User: The target is a pyruvate carboxyltransferase domain-containing protein.

Target sequence: MGAYEVAISDTIGIAHPAQVASVLDEVTKRVPLERIALHFHDTRGTALANVLMALQLGVKTFDASAGGLGGCPYAPGATGNLATEDLLYMLNGFGIETGVSLEKVLAASGFMEQKIGHPLASRYAAAQKATHGS

Starting minibinder: RRHLYPVQRYRIHEDDDGRAVVSPRVLVYDADTGELLAEADVDLSDGLVEAVDVTEPDDDGYADVIFLDDDGNRVTRRVRLR

A model of the two together, with the target as the first chain:
């Protein structure tokens, strides 16, 4: 089986943690945990909770995007992927040193926010913007 | 007219010092359809932080993924779309 990865996606953003646990129980019968990547959209606000469930079950590969982009970047209110900022903040809270600077990710997302002309979905970014005088 | 966006895949694993290490891989999606258009192991050596944008495809079926580096400079990587 060379190097391979099985990606499981919730692009509708409908998944919740109990479903994640059930899907992982089923998938791991055929695919080692180390080969699973999870891709969550945050449409219903469950992406971080789903990551937490999967992380506790041993999955270590997750997709995220700057600011939580995942639809047309110029459409107001577009819901999208788990935000990189929100993921990194949670991982840092667990003492997981990612090697990725959250401050620099914020700068990257801020650049994108200016370009698209509306606020990004990231809750961490919104909180930091309020703190630093948006 | 085609809107593309990048997603980074983070793989959490420990090095010999017990630290998590993120393995860089970039994915390119069509913003309107949700279709995955590219997946690349991008050499994110020294200083690349986060993919922030993707250019419109050129006539040959390629796009540039735009990253910011540690200094805030833009660095691009060209990827072939499916």
């Amino acid at each position: 089986m060379g190097a391979y990865e099985v990606a499981i996606s919730d692009t509708i953003g409908i998944a919740h943690p109990a479903q994640v646990a059930s899907v992982l129980d089923e998938v791991t019968k055929r695919v080692p945990l180390e080969r699973i990547a999870l891709h969550f959209h945050d449409t219903r606000g469950t992406a971080l909770a789903n990551v937490l469930m999967a992380l506790q079950l041993g999955v270590k590969t997750f997709d995220a995007s700057a600011g939580g982009l995942g639809g047309c970047p110029y459409a107001p209110g577009a819901t999208g992927n788990l935000a990189t900022e929100d993921l990194l903040y949670m991982l840092n809270g667990f003492g997981i040193e990612t090697g990725v600077s959250l401050e620099k990710v914020l700068a990257a997302s801020g650049f994108m926010e200016q370009k698209i002309g509306h606020p990004l979905a990231s809750r961490y970014a919104a909180a930091q913007k309020a703190t630093h005088g948006s | 007219r085609r809107h593309l966006y990048p997603v980074q895949r983070y793989r959490i694993h420990e090095d010999d010092d017990g630290r998590a290490v993120v393995s860089p891989r970039v994915l390119v999606y069509d913003a309107d359809t949700g279709e995955l258009l590219a997946e690349a192991d991008v050499d994110l050596s020294d200083g690349l932080v986060e993919a922030v944008d993707v250019t419109e495809p050129d006539d040959d079926g390629y796009a540039d993924v735009i990253f910011l580096d540690d200094d805030g400079n833009r660095v691009t990587r060209r990827v072939r779309l499916r």

Model: All structures and binding effects here are computed estimates, untested by experiment.

User: In the first trial, could mutating the binder's Arg9 to Glu boost binding?

Model: No, it is predicted to reduce binding. Arg9, in the first strand, forms salt bridges with target Glu5 and Asp63. Glu loses them and puts a negative charge beside Asp63, and the binder shifts. This acidic patch appears to want a positive partner.

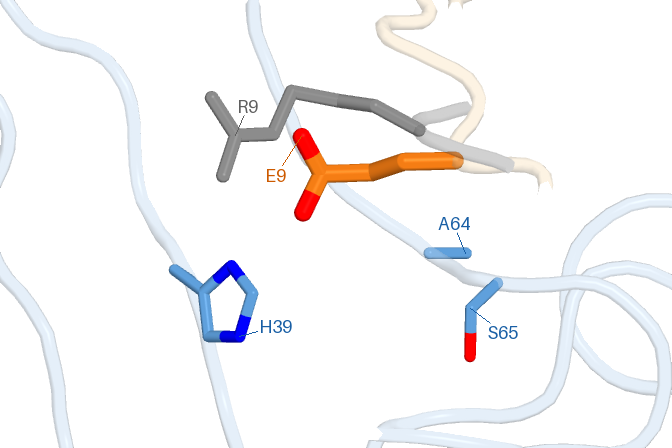
Arg9 to Glu near target His39, Ala64 and Ser65, with the old binder overlaid on the new pose (old side chain gray, new orange, target blue). The close-ups each come from a single predicted structure, whose polar contacts are dashed; some don't hold up in repeat predictions, and the text doesn't count them.

User: If the binder instead acquires Arg9 to Tyr, which way does binding move?

Model: Downward, the predictions say. The pose shifts, and Tyr meets target His39 and Ser65 and hydrogen-bonds to Asn81. These contacts apparently cannot replace the salt bridges, so Arg9 stays.

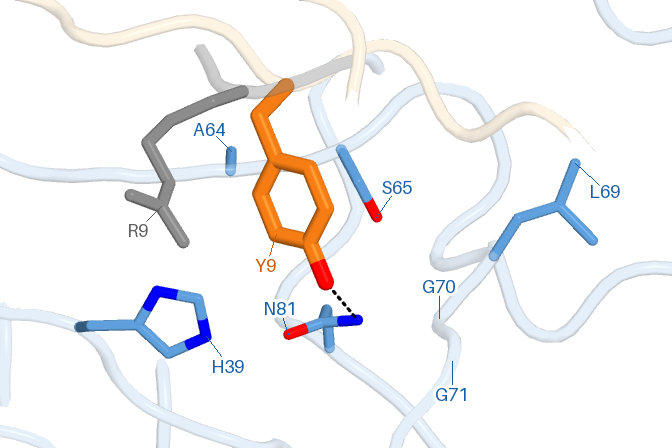
Arg9 to Tyr near target His39, Ser65 and Asn81, with the old binder overlaid on the new pose.

User: Would Ile12 to Glu strengthen the grip?

Model: No, the modeled grip weakens. Ile12, in the first strand, nestles against target Lys60, Phe62, Leu91 and Ile96. Glu keeps the backbone hydrogen bond to Lys60 but rests only against Ile96. A polar group probably suits this greasy patch poorly.

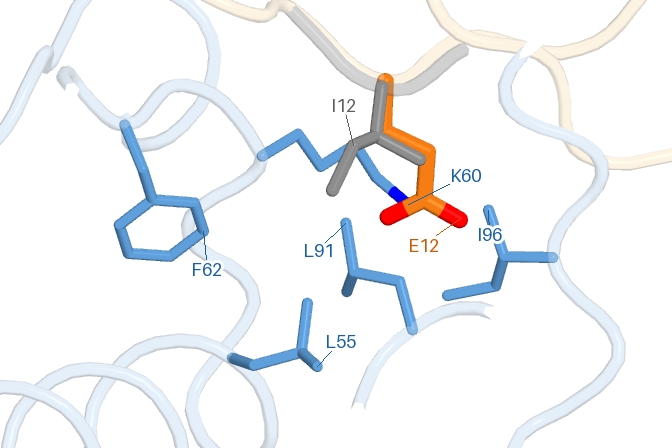
Ile12 to Glu beside target Lys60, Phe62, Leu91 and Ile96.

User: Could Tyr10 to Phe improve binding?

Model: No, predicted binding stays level, and Tyr remains. Both rings lie against target Ala64 and Thr84, with the backbone bonded to Phe62, and Phe also reaches Leu87. The hydroxyl seems dispensable.

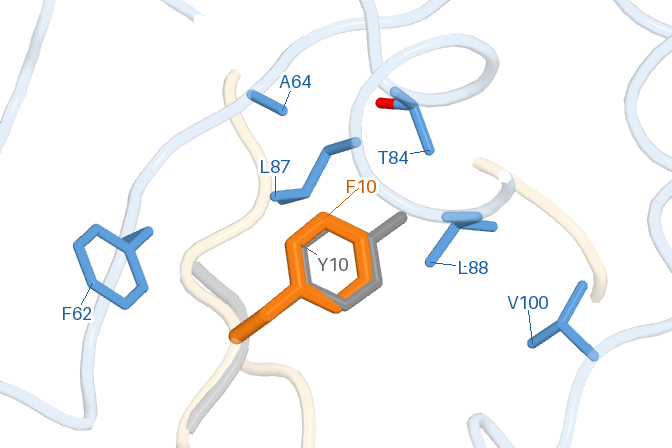
Tyr10 to Phe beside target Ala64, Thr84 and Leu87.

User: Where does binding go with Glu50 to Phe?

Model: Probably nowhere; the prediction is flat, and Glu stays. From the fourth strand, Glu50 hydrogen-bonds to target Thr84 and the Ala66 backbone. Phe gives up those bonds but adds contact with Glu85, Val105 and Ala108, perhaps an even trade.

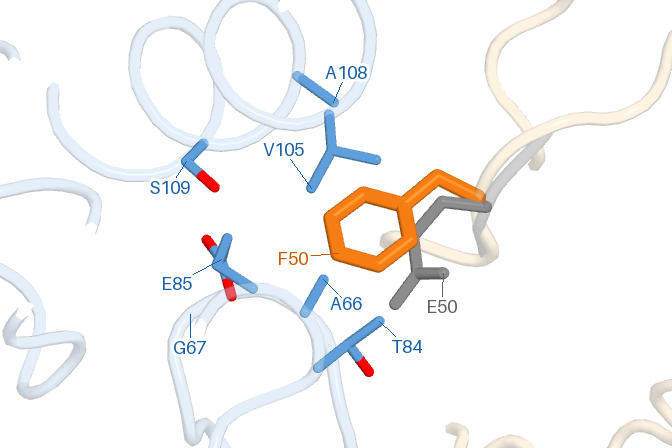
Glu50 to Phe among target Ala66, Thr84, Val105 and Ala108.

User: Would Tyr5 to Leu with Arg25 to Pro tighten the hold?

Model: No, the pair is expected to loosen it. Leu touches target Leu69 and Gly70 but lacks Tyr5's hydrogen bond to the Gly70 backbone. Pro drops Arg25's salt bridge to target Glu5, though binder Arg11 picks one up, and proline may strain the second strand. Either mutation could be responsible.

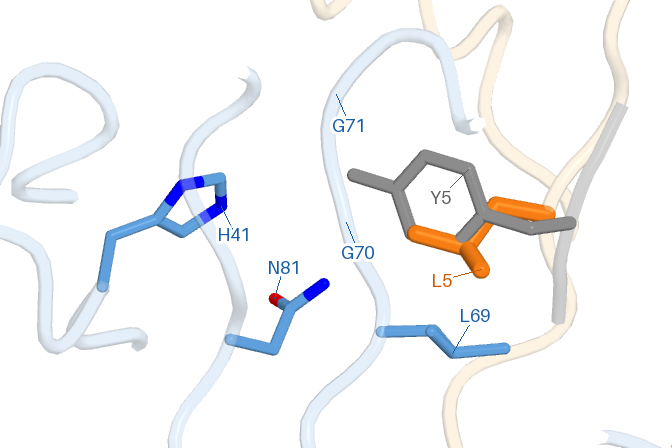
Tyr5 to Leu beside target Leu69, Gly70 and Gly71.

User: Could Ala20 to Glu raise affinity?

Model: Yes, it is predicted to, and this becomes the best design so far. Ala20, in the second strand, only leans on target Ile96. Glu keeps that contact and adds a salt bridge to Lys60 and a backbone hydrogen bond to Glu97. The complementary charge plausibly helps secure the strand.

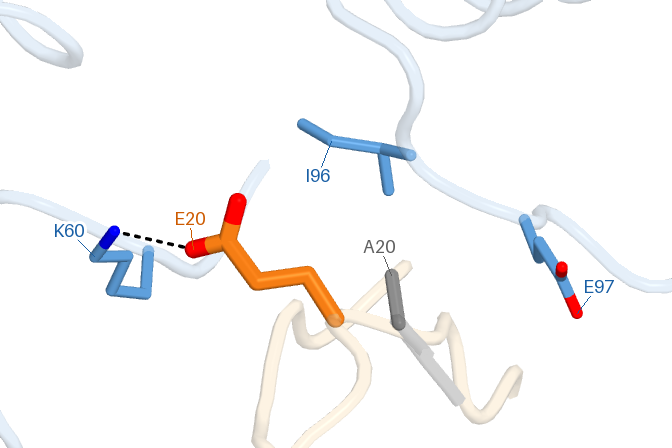
Ala20 to Glu beside target Lys60, Ile96 and Glu97.

User: If the best design so far acquires Val7 to Tyr, how does binding respond?

Model: It falls in the model. Val7, in the first strand, sits against target His39 and Asp63. Tyr hydrogen-bonds to His39, His41 and Asn81 but leaves Asp63, while binder Val52 loses target Ala108. The ring may be too bulky to seat well despite its new bonds.

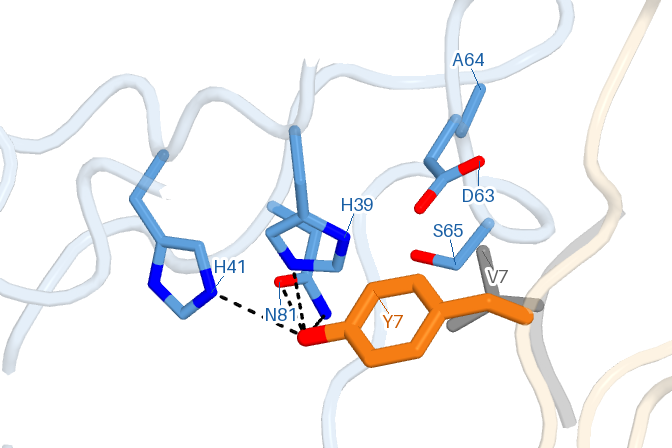
Val7 to Tyr among target His39, His41, Asp63 and Asn81.

User: Would Ile12 to Gln strengthen the grip?

Model: No, the predicted grip weakens. Gln keeps the backbone bond to target Lys60 but loses Leu91 and Ile96. Since neutral Gln and charged Glu both fall short, lost hydrophobic contact is the likely cause.

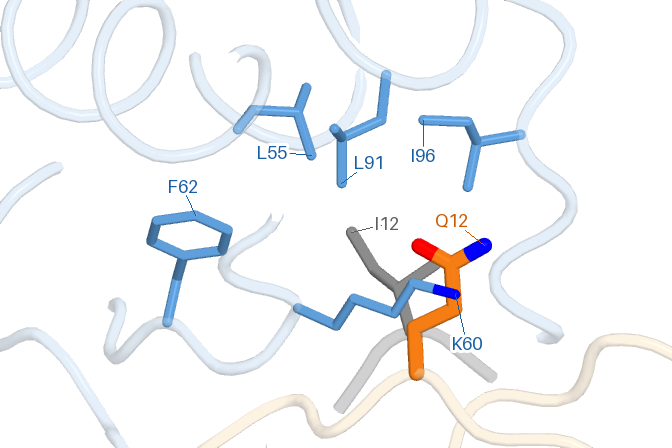
Ile12 to Gln beside target Lys60, Leu91 and Ile96.

User: Could Val21 to Lys with Val22 to Tyr boost binding?

Model: No, computed binding drops. In the second strand, position 21 only grazes the target either way. Tyr22 keeps Val's contact with target Thr98 and adds Leu88, but loses the backbone bond to Glu97. That loss may matter, though the trial cannot separate the mutations.

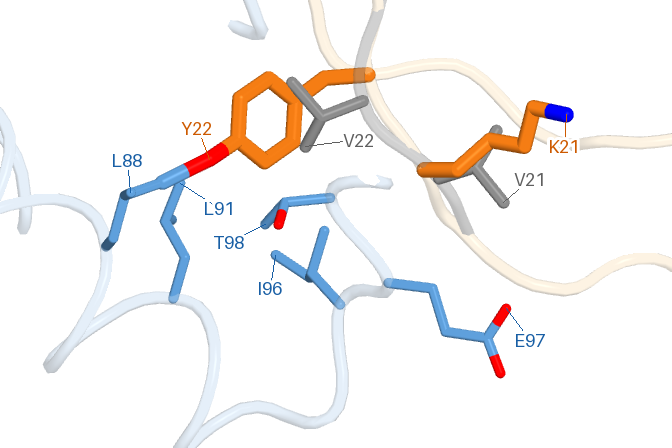
Val21 to Lys and Val22 to Tyr near target Leu88, Glu97 and Thr98.

User: Which way does binding move with Leu68 to Phe and Asp70 to Asn?

Model: Upward, by prediction, and both are carried forward. Phe68, in the fifth strand, covers target Ala108 and Phe111 as Leu did, possibly more fully. In the following loop, Asp70 rests against target Lys104, while Asn makes a hydrogen bond to it involving the backbone. Neither mutation can be credited alone.

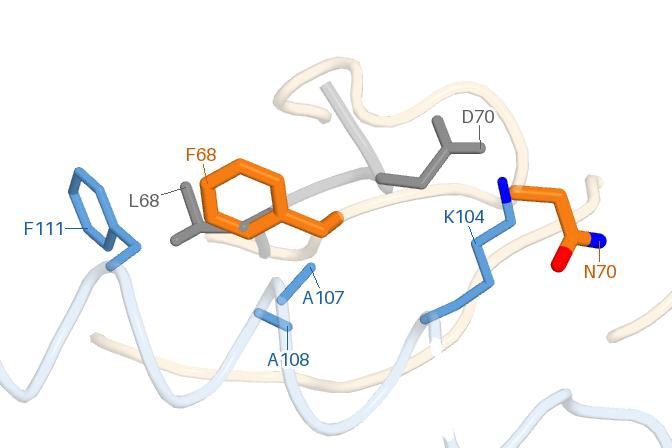
Leu68 to Phe and Asp70 to Asn beside target Lys104, Ala108 and Phe111.

User: Would Val22 to Ala with Ala51 to Arg firm up the hold?

Model: No, it is expected to weaken. Ala22 keeps the backbone bond to target Glu97 but loses Thr98. Position 51, in the fourth strand, goes from skimming target Ala66 to skimming Met112. The pose shifts, and binder Ile12 and Val49 lose some hydrophobic contact, which could stem from either mutation.

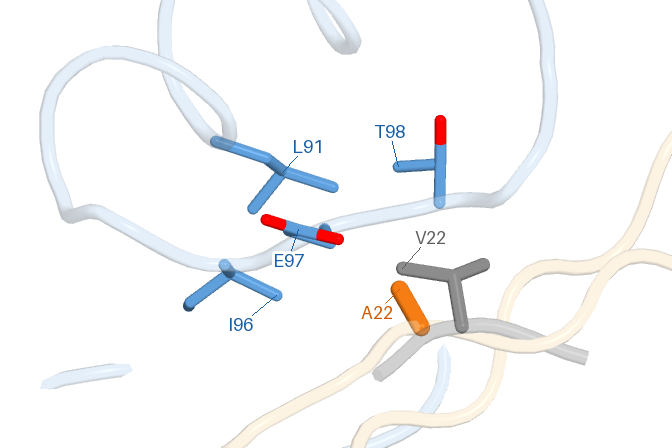
Val22 to Ala near target Ile96, Glu97 and Thr98.

User: Could Asn70 to Lys improve binding?

Model: No, modeled binding stays level, so Asn remains. Lys loses the hydrogen bond and hardly reaches target Lys104. That bond seems to contribute little.

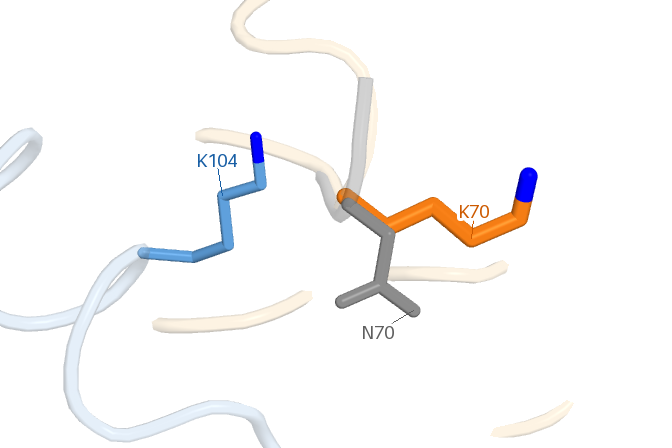
Asn70 to Lys beside target Lys104.

User: If the best design so far acquires Leu44 to Arg and Val52 to Thr, where does binding go?

Model: Up, in the prediction, and both are kept. Leu44, in a loop, only brushes target residues 98 to 100, whereas Arg hydrogen-bonds to the Thr98 backbone and lies along Gly99. Thr52, in the fourth strand, keeps Val's contacts with target Ala108 and Met112 but loses Phe111. The new bond is a plausible contributor, but neither mutation is tried alone.

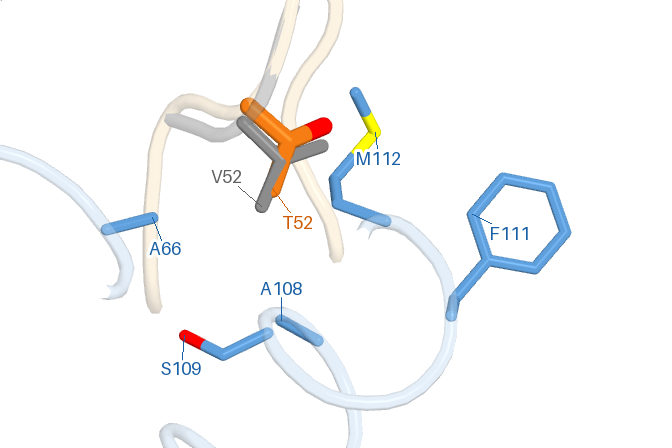
Val52 to Thr beside target Ala108, Phe111 and Met112.

User: Would Arg11 to Lys strengthen the grip?

Model: No, the computed grip is roughly unchanged, and Arg stays. Both side chains are positive and only glance off target Lys60 and Thr61, so little seems at stake.

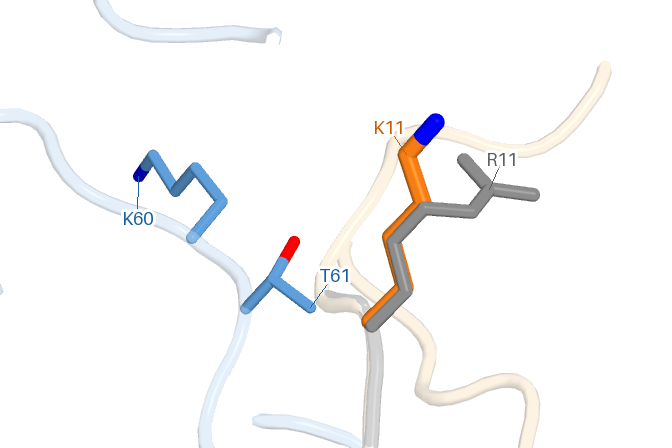
Arg11 to Lys near target Lys60 and Thr61.

User: Could Val49 to Ile with Glu50 to Lys boost binding?

Model: No, predicted binding falls sharply. Ile49 keeps target Val100 but loses Val's contacts with Lys104 and Val105. Lys50 touches Val105, abandoning Ala66 and Thr84. Phe50 gave up the same hydrogen bonds harmlessly, so the cost may lie in lost packing, the reversed charge or Ile49 itself.

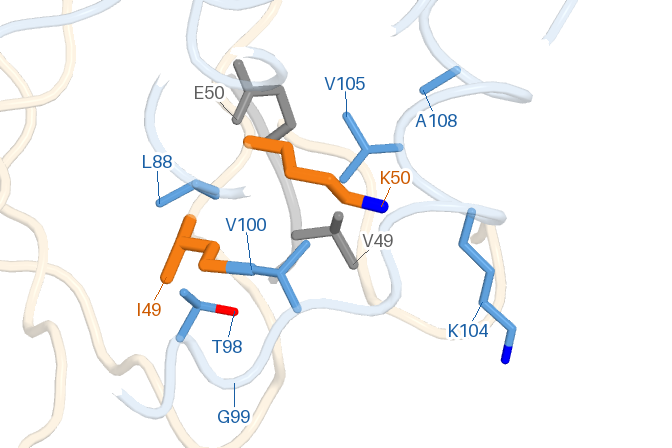
Val49 to Ile and Glu50 to Lys near target Val100, Lys104 and Val105.

User: Which design is best overall?

Model: The one combining Ala20 to Glu, Leu44 to Arg, Val52 to Thr, Leu68 to Phe and Asp70 to Asn. It is predicted to bind far better than the start, with a confidently modeled interface.

Final sequence: RRHLYPVQRYRIHEDDDGREVVSPRVLVYDADTGELLAEADVDRSDGLVEATDVTEPDDDGYADVIFFDNDGNRVTRRVRLR

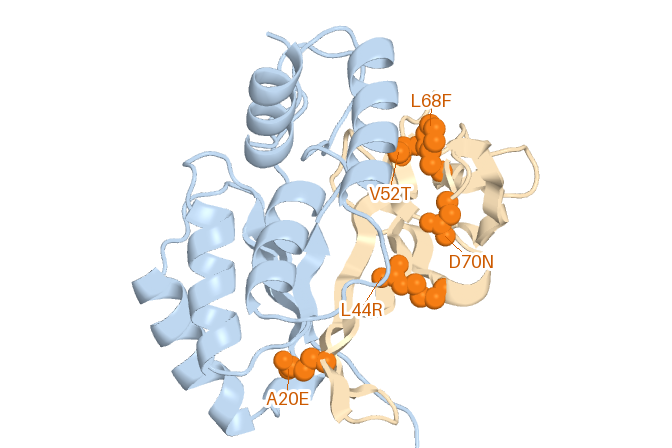
The final complex, with the target pale blue, the binder pale orange and mutated side chains as orange spheres.

User: What does this target want from a binder?

Model: The predictions favor a first strand whose residues 8, 10 and 12 pair with the target backbone at Ala64, Phe62 and Lys60. Along it, they favor compact Val7, positive Arg9 facing target Glu5 and Asp63, an aromatic ring at 10 and hydrophobic Ile12. In the second strand, acidic Glu20 suits target Lys60, and Val22 is worth keeping against Thr98.

Less certainly, since these mutations come in pairs, they favor Arg44 reaching the target backbone and Val49, Thr52 and Phe68 covering the helix from Lys104 to Met112. Position 50 accepts Glu or Phe, both touching target Ala66 and Thr84, and positions 11 and 70 tolerate Lys.

The predictions argue against giving up the salt bridges at 9, a polar residue at 12, a bulky ring at 7 and, most strongly, Ile49 combined with Lys50.